A binder for this site has to cover greasy side chains without stranding the charged and polar groups among them, since burying a polar group costs it the water it would otherwise bond to. The site is a mostly helical surface on a peptidase M1 alanyl aminopeptidase C-terminal domain-containing protein from green plants. All structures and binding effects described here are computed, not measured.

Target sequence: MTLHMSIHRQTAVYSLIGGFCGSPVNFHAKDGSGYNFLGEIVLQLDKINPQVASRMVSAFSRWRRFDESRQKLAKAQLEKIISANGLSENVFEIASKSLAV

Starting binder, 91 residues: MSFEESIRRLIKNLTEGDLSSAFLFLKYFFELLVDQAEKAEESGDEEKKESIESVARFLFRIVTIFAEEVPEDEEFRELRDEIKRRFGIKA

The predicted pose of the binder on its target:
């Protein structure tokens, strides 16, 4: 079986990512558990599908708009991601742009 | 805090809608792994196969925790068992 997913399945995946990462209760959990969960998923998915991984890491792109305590937690995940050995160019580009001053 | 503790705390606050979204994402993740595993087998790429198996064990850990925390949802248990069977995970 080829890797190519149907257009409908790809659209559903993006909707699911948006719903999960847009949930304030889940993604923005006060203790940082949502950020830690997403960060690990990004690193693992990057090993098998960098395009999907890069879309997930974009959930951190507006981290400067989070409150102060969450900014620290989200920034730490981006720094962890950008420092990973063997990181794809796809994820590196999004993560580095997110951290840029 | 540990990755496992992070997942358990995350699940504690999920709504039914959030749980449905999480399941579909985890199932998609599994489907990606299966597809990549088939390609690596066809090309004989042993390094890629090893990486995929590592990611499969990671996914198995996640789905196992969901199955433990949401035992009323048979879908997580079924997915856990499917991952275990497909990738020969000893657990």
């Amino acid at each position: 079986m080829t890797l190519h997913m149907s257009i409908h399945r790809q659209t559903a995946v993006y909707s699911l990512i948006g719903g999960f990462c847009g949930s304030p209760v889940n993604f923005h959990a006060k203790d940082g558990s949502g950020y830690n969960f997403l960060g690990e998923i990004v690193l693992q998915l990057d090993k098998i599908n960098p395009q999907v991984a890069s879309r997930m890491v974009s959930a951190f792109s507006r981290w400067r708009r989070f409150d102060e305590s969450r900014q620290k937690l989200a920034k730490a995940q981006l720094e962890k991601i950008i420092s990973a050995n063997g990181l794809s160019e796809n994820v590196f580009e999004i993560a580095s742009k997110s951290l840029a001053v | 805090m540990s990755f496992e503790e992070s997942i358990r705390r995350l699940i504690k606050n999920l709504t039914e809608g959030d749980l449905s979204s999480a399941f579909l994402f985890l199932k998609y993740f599994f489907e990606l792994l299966v597809d990549q595993a088939e390609k690596a087998e066809e090309s004989g790429d042993e390094e890629k196969k090893e990486s995929i198996e590592s990611v499969a064990r990671f996914l198995f850990r996640i789905v196992t925790i969901f199955a433990e925390e949401v035992p009323e949802d048979e879908e997580f248990r079924e997915l856990r068992d499917e991952i275990k069977r497909r990738f020969g995970i000893k657990a």

The binder approaches the target with three helices. Each trial edits the incumbent, the best design up to that point, and is judged against it. Edits always refer to binder positions.

## Trial 1

Introducing I7A and Y28E into the binder raises its predicted affinity for the target. In helix 1, the smaller Ala7 still reaches the target's Phe37. In helix 2, Tyr28 lay against the target's Met5 and Val13, whereas Glu28 lies against its Arg9 and Ala12. An acid beside an arginine is a plausible source of the gain, though neither edit is tested alone. Both carry forward.

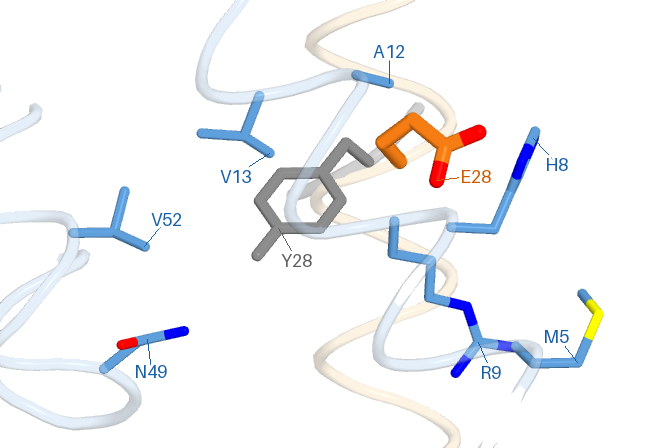
Y28E near the target's Met5, Arg9, Ala12 and Val13, with the old side chain gray, the new one orange and target residues blue. In every panel, a dashed line is a polar contact in that particular model; only those that persist from model to model count as bonds in the text.

## Trial 2

The short version for L10V, E31Y and D35E: likely better binding. In helix 1, Val10 keeps the leucine's contact with the target's Phe37 and trades Phe20 for Ser33. In helix 2, Tyr31 gives up a salt bridge and a backbone hydrogen bond to the target's Arg9, and Glu35 finds no steady partner. These contacts do not readily explain the gain. All three edits join the incumbent.

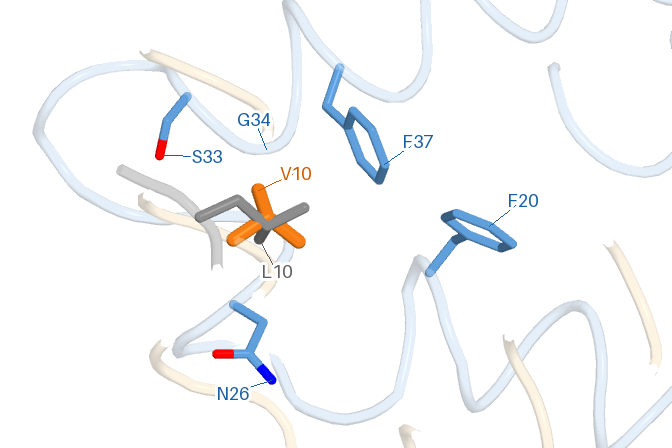
L10V beside the target's Phe20, Ser33 and Phe37.

## Trial 3

The binder with N13Y, D18N and F29L should bind the target far less avidly than the incumbent. No reliable bound arrangement emerges, so only the old contacts can guide us. The binder's Asn13 and Asp18 merely grazed the target around Asn26, while Phe29, in helix 2, covered the target's Leu45 and Ile48. A smaller leucine may underfill that hydrophobic patch, but the other edits could also be responsible. The incumbent stays.

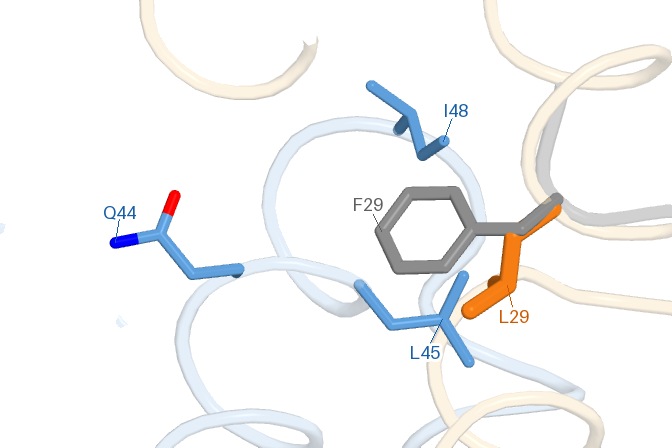
F29L, laid onto the earlier design's pose, near the target's Gln44, Leu45 and Ile48.

## Trial 4

With L14R, L33D and F58K, the modelled grip on the target is far looser than before. In helix 3, Phe58 spanned the target's Glu40, Ile41 and Gln44; Lys58 reaches only Gln44. Asp33 puts a charge against the target's Ile48, where leucine offered a hydrocarbon surface, and Arg14 brushes the target's Asn26 as before. Replacing greasy side chains with charges probably costs hydrophobic burial. None of the edits is kept.

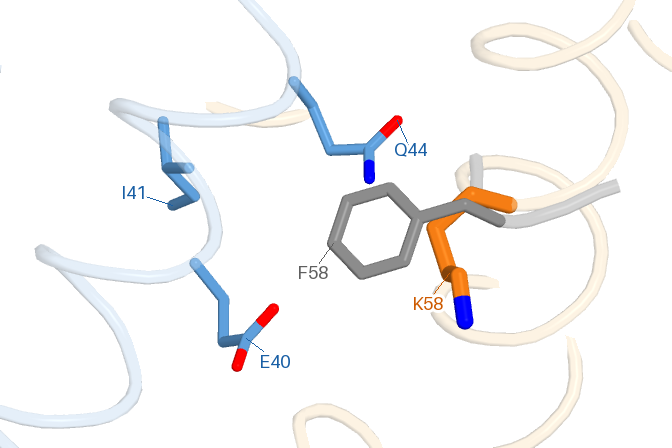
F58K beside the target's Glu40, Ile41 and Gln44.

## Trial 5

E28M with F58V versus the incumbent: predicted to be much weaker. The variant cannot be placed on the target with confidence. Methionine cannot make the salt bridge that the binder's Glu28 now forms with the target's Arg9, and valine is probably too short to cover Ile41 and its neighbours as Phe58 does. Either loss could matter, and both edits are dropped.

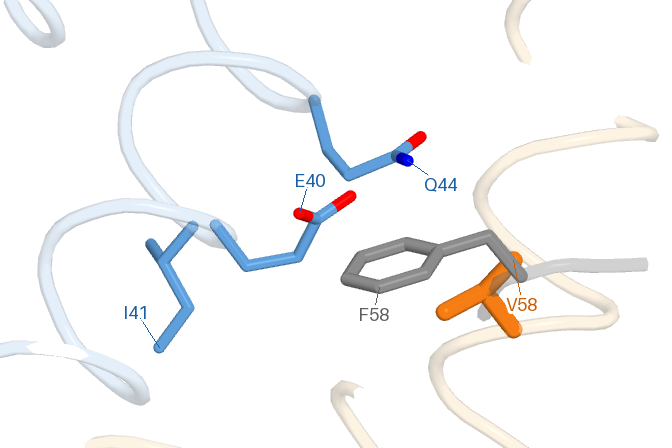
F58V near the target's Glu40, Ile41 and Gln44.

## Trial 6

Introducing V10A, N13K and F58Y sharply lowers the binder's predicted affinity, and its position on the target becomes uncertain. Alanine offers less surface than Val10 to the target's Ser33 and Phe37, and Lys13 brings a charge near the target's Asn26. Tyr58 keeps the ring but adds a hydroxyl that needs a partner if buried. The blame cannot be divided, and the incumbent stands.

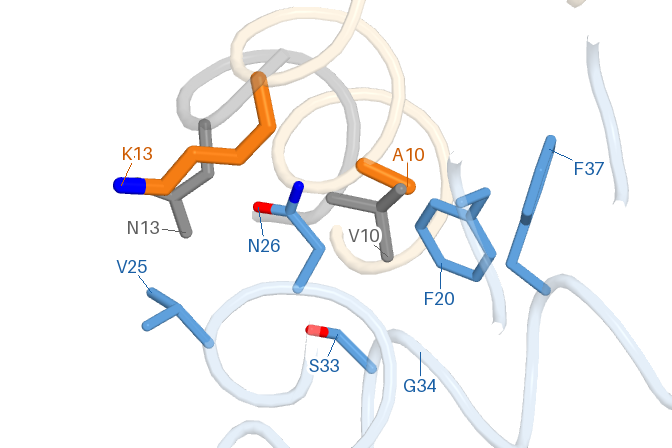
V10A and N13K near the target's Val25, Asn26, Ser33 and Phe37.

## Trial 7

The short version for F3Q and V10L: likely much worse binding. There is no trustworthy complex to inspect. The binder's Phe3, early in helix 1, rested on the target's Phe37 and Glu40, and glutamine replaces its ring with a polar amide. Leucine was tolerated at position 10 in earlier designs, so suspicion leans toward F3Q, without proof. Neither edit is kept.

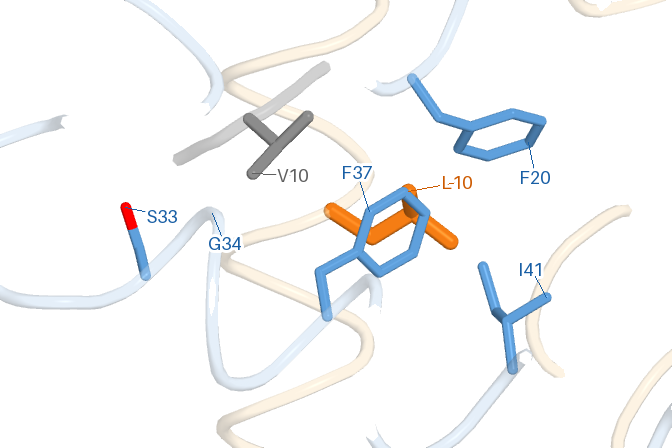
V10L, laid onto the earlier design's pose, near the target's Phe20, Ser33 and Phe37.

## Trial 8

The binder with M1F, S21E and F58Y should bind far less avidly than the incumbent. Again, no convincing bound structure appears. The binder's terminal Met1 lay against the target's Asp31 and Ser33. Its Ser21, in helix 2, skimmed the target's Ser15, Leu16 and Gly19, where a larger, charged glutamate may not fit. Both Tyr58 variants have now fared badly, though always alongside other edits. The incumbent remains.

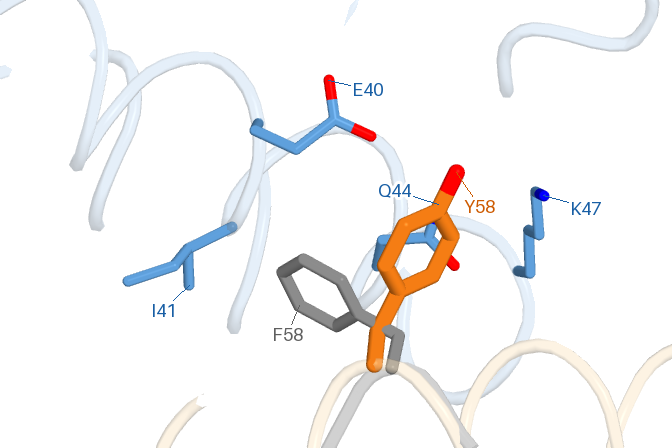
F58Y, laid onto the earlier design's pose, near the target's Glu40, Ile41, Gln44 and Lys47.

## Trial 9

The V10S, L14A and L24T variant's predicted grip is far looser than before. Ser10 loses the target's Phe37 and only grazes Ser33. Ala14, in the loop after helix 1, and Thr24, in helix 2, lose the faint target contacts that the leucines made. Every edit removes hydrocarbon, which may weaken the interface or the binder's own fold. All are discarded.

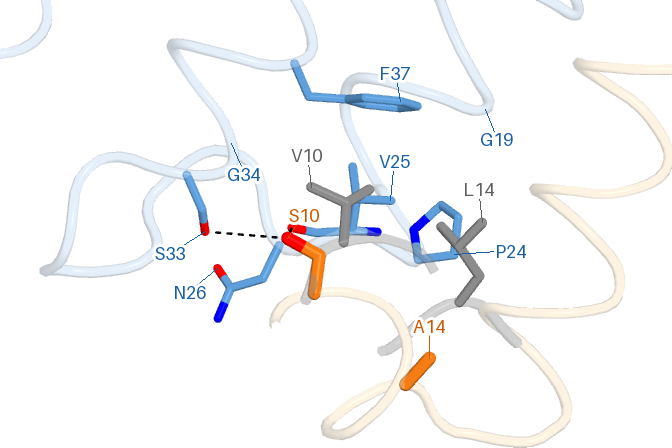
V10S and L14A near the target's Asn26, Ser33 and Phe37.

## Trial 10

N13D with S51N versus the incumbent: much weaker in the prediction. Asp13 settles against the target's hydrophobic Val25 instead of brushing Asn26, and the binder's Val10 loses the target's Ser33. In helix 3, Asn51 loses a light touch on the target's Lys47. A charge beside valine may be unfavorable, but such small contact changes hardly explain so large a drop. The incumbent holds.

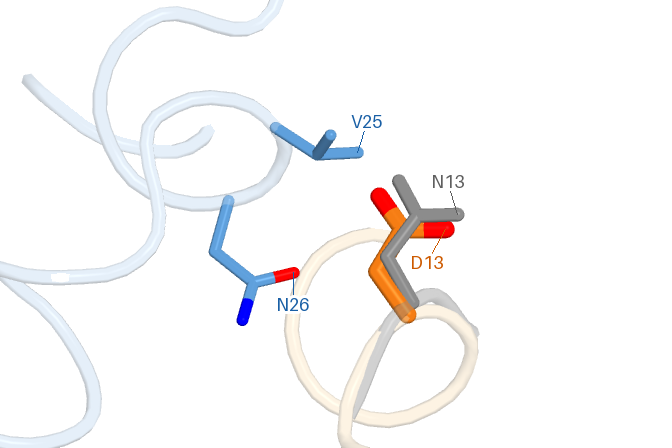
N13D beside the target's Val25 and Asn26.

## Trial 11

Introducing L14M and D18E raises the binder's computed affinity. Leu14 only brushed the target's Asn26; the flexible Met14 also lightly reaches Phe20 and Phe37. Glu18, one carbon longer than aspartate, now rests on the target's Phe20, and the binder's Val10 gains a backbone hydrogen bond to Asn26. Better coverage of Phe20 may be the shared benefit. Both edits carry forward.

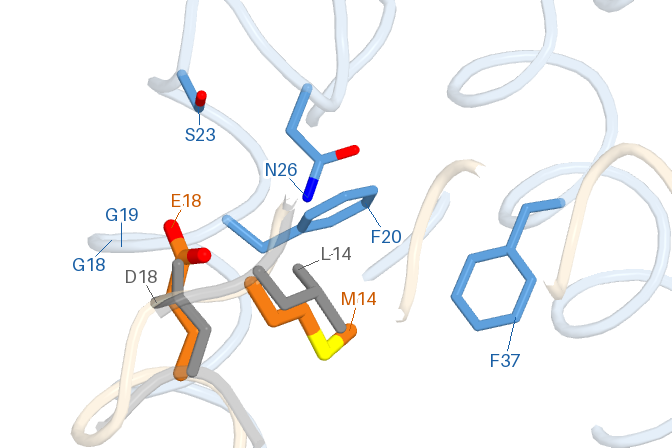
D18E and L14M near the target's Gly19, Phe20, Asn26 and Phe37.

## Trial 12

The short version for E18L, L32M and S51E: likely better binding. Leu18 lies across the target's Gly19, Phe20 and Asn26, and the binder's Met14 settles onto Phe20 too. In helix 2, Met32 keeps contact with the target's Arg9 and Asn49 while swapping Ile48 for Leu45. Glu51 meets the target's Lys47 more fully than serine did, though without a salt bridge. The gain may come from closer packing at several places, and this variant becomes the incumbent.

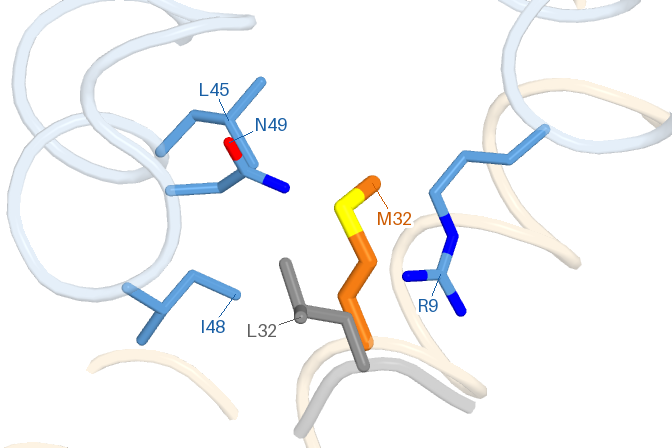
L32M among the target's Arg9, Leu45, Ile48 and Asn49.

## Trial 13

The binder with A7L, L18Y and E28Q should bind much less avidly than the incumbent. Gln28 still touches the target's Arg9 but cannot form the salt bridge. Tyr18 trades the target's Asn26 for Leu16, and Leu7 stays on Phe37. Elsewhere, the binder's Met14, Ile62 and Phe66 lose the target's Phe20, Ile41 and Phe37, respectively. The bulkier side chains may be shifting the helices, and the lost charge may add to the cost. The edits are dropped.

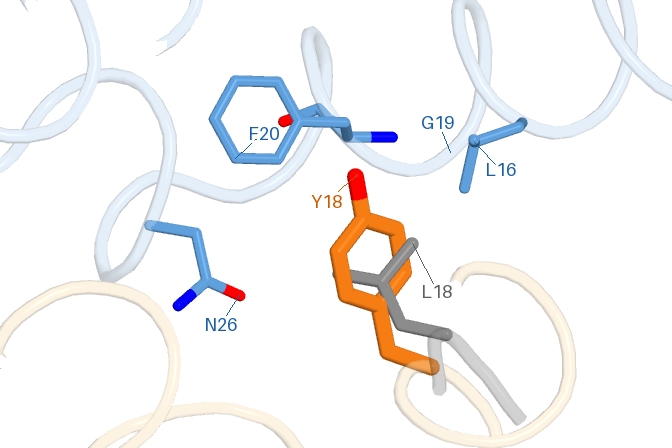
L18Y near the target's Leu16, Gly19, Phe20 and Asn26.

## Trial 14

With F25N, Q36K and F66Y, the predicted grip is looser than before. Phe25, in helix 2, sat among the target's Val13, Leu16, Ile41, Leu45 and Met56; the small, polar Asn25 only skims Ala12 and Leu16. Tyr66, in helix 3, retains just a faint contact with the target's Phe37. Lys36 adds a hydrogen bond to the backbone of the target's Ile48, apparently too little to repay the emptied hydrophobic pocket. The incumbent is unchanged.

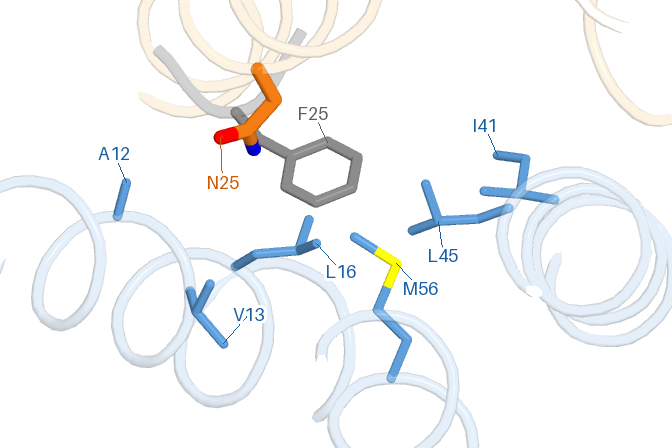
F25N amid the target's Val13, Leu16, Ile41, Leu45 and Met56.

## Trial 15

L18Q with I62T versus the incumbent: predicted to be about equivalent. Gln18 gives up the target's Phe20 but hydrogen-bonds to Asn26 and the backbone of Gly19. In helix 3, Thr62 loses the isoleucine's contact with the target's Ile41. Well-placed hydrogen bonds may be making up for lost packing. With no clear gain, the incumbent stays.

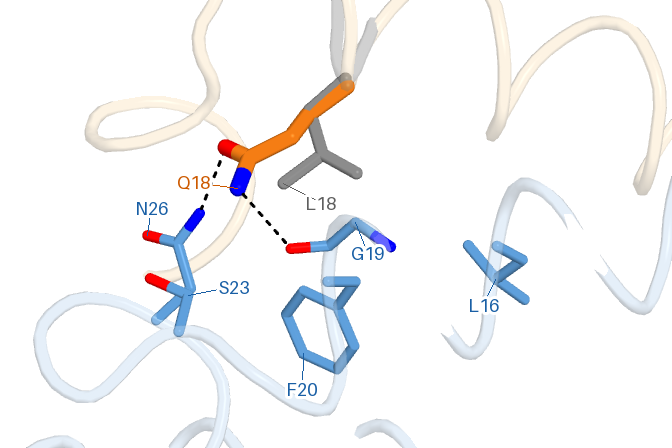
L18Q beside the target's Gly19, Phe20 and Asn26.

## Trial 16

Introducing F29W and E51K leaves the binder's predicted affinity about the same. Trp29 keeps the target's Leu45 and exchanges Ile48 for Ile41 and Gln44, suggesting room for a larger ring. Lys51 still lies against the target's Lys47 despite the charge reversal, so charge pairing there seems unimportant, unless the two edits offset each other. Neither is adopted.

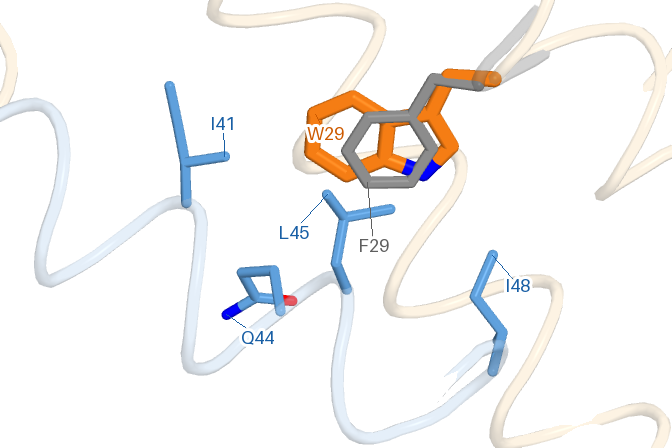
F29W near the target's Ile41, Gln44, Leu45 and Ile48.

## The resulting design

The best design overall comes from trial 12 and is predicted to bind far better than the start, with a confidently modelled interface. It carries I7A, L10V, L14M, D18L, Y28E, E31Y, L32M, D35E and S51E.

Final sequence: MSFEESARRVIKNMTEGLLSSAFLFLKEFFYMLVEQAEKAEESGDEEKKEEIESVARFLFRIVTIFAEEVPEDEEFRELRDEIKRRFGIKA

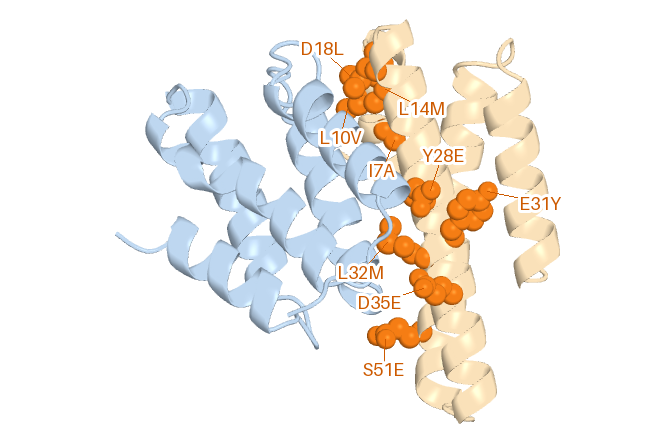
The whole final complex, with the target pale blue, the binder pale orange and side chains that differ from the start as orange spheres.

## What this target wants

Because edits always came in groups, each positional preference is an inference. The predictions favor an aromatic core on the binder: Phe25 in the pocket around the target's Leu16, Ile41 and Leu45, phenylalanine or tryptophan at 29 over Leu45, Phe58 across Glu40, Ile41 and Gln44, and Phe3 on Phe37.

Around that core, they favor hydrophobic side chains of modest size: Ala7 and Val10 against the target's Phe37, Met14 and Leu18 against its Phe20, and Met32 and Leu33 by its Leu45 and Ile48. A hydrogen-bonding glutamine also appears acceptable at binder position 18, and position 51 tolerates either charge.

The target's charged groups suit opposite charges on the binder. In the final model, Glu28 and Glu35 form salt bridges with the target's Arg9, and the binder's own Arg9 pairs with the target's Asp31.

The predictions argue against making the core smaller or more polar, neutralizing Glu28, shrinking Val10, or adding bulk at 7 and 18 together. Every variant that replaced the binder's Asn13 or Phe58 is predicted to bind far worse, so both are best left in place.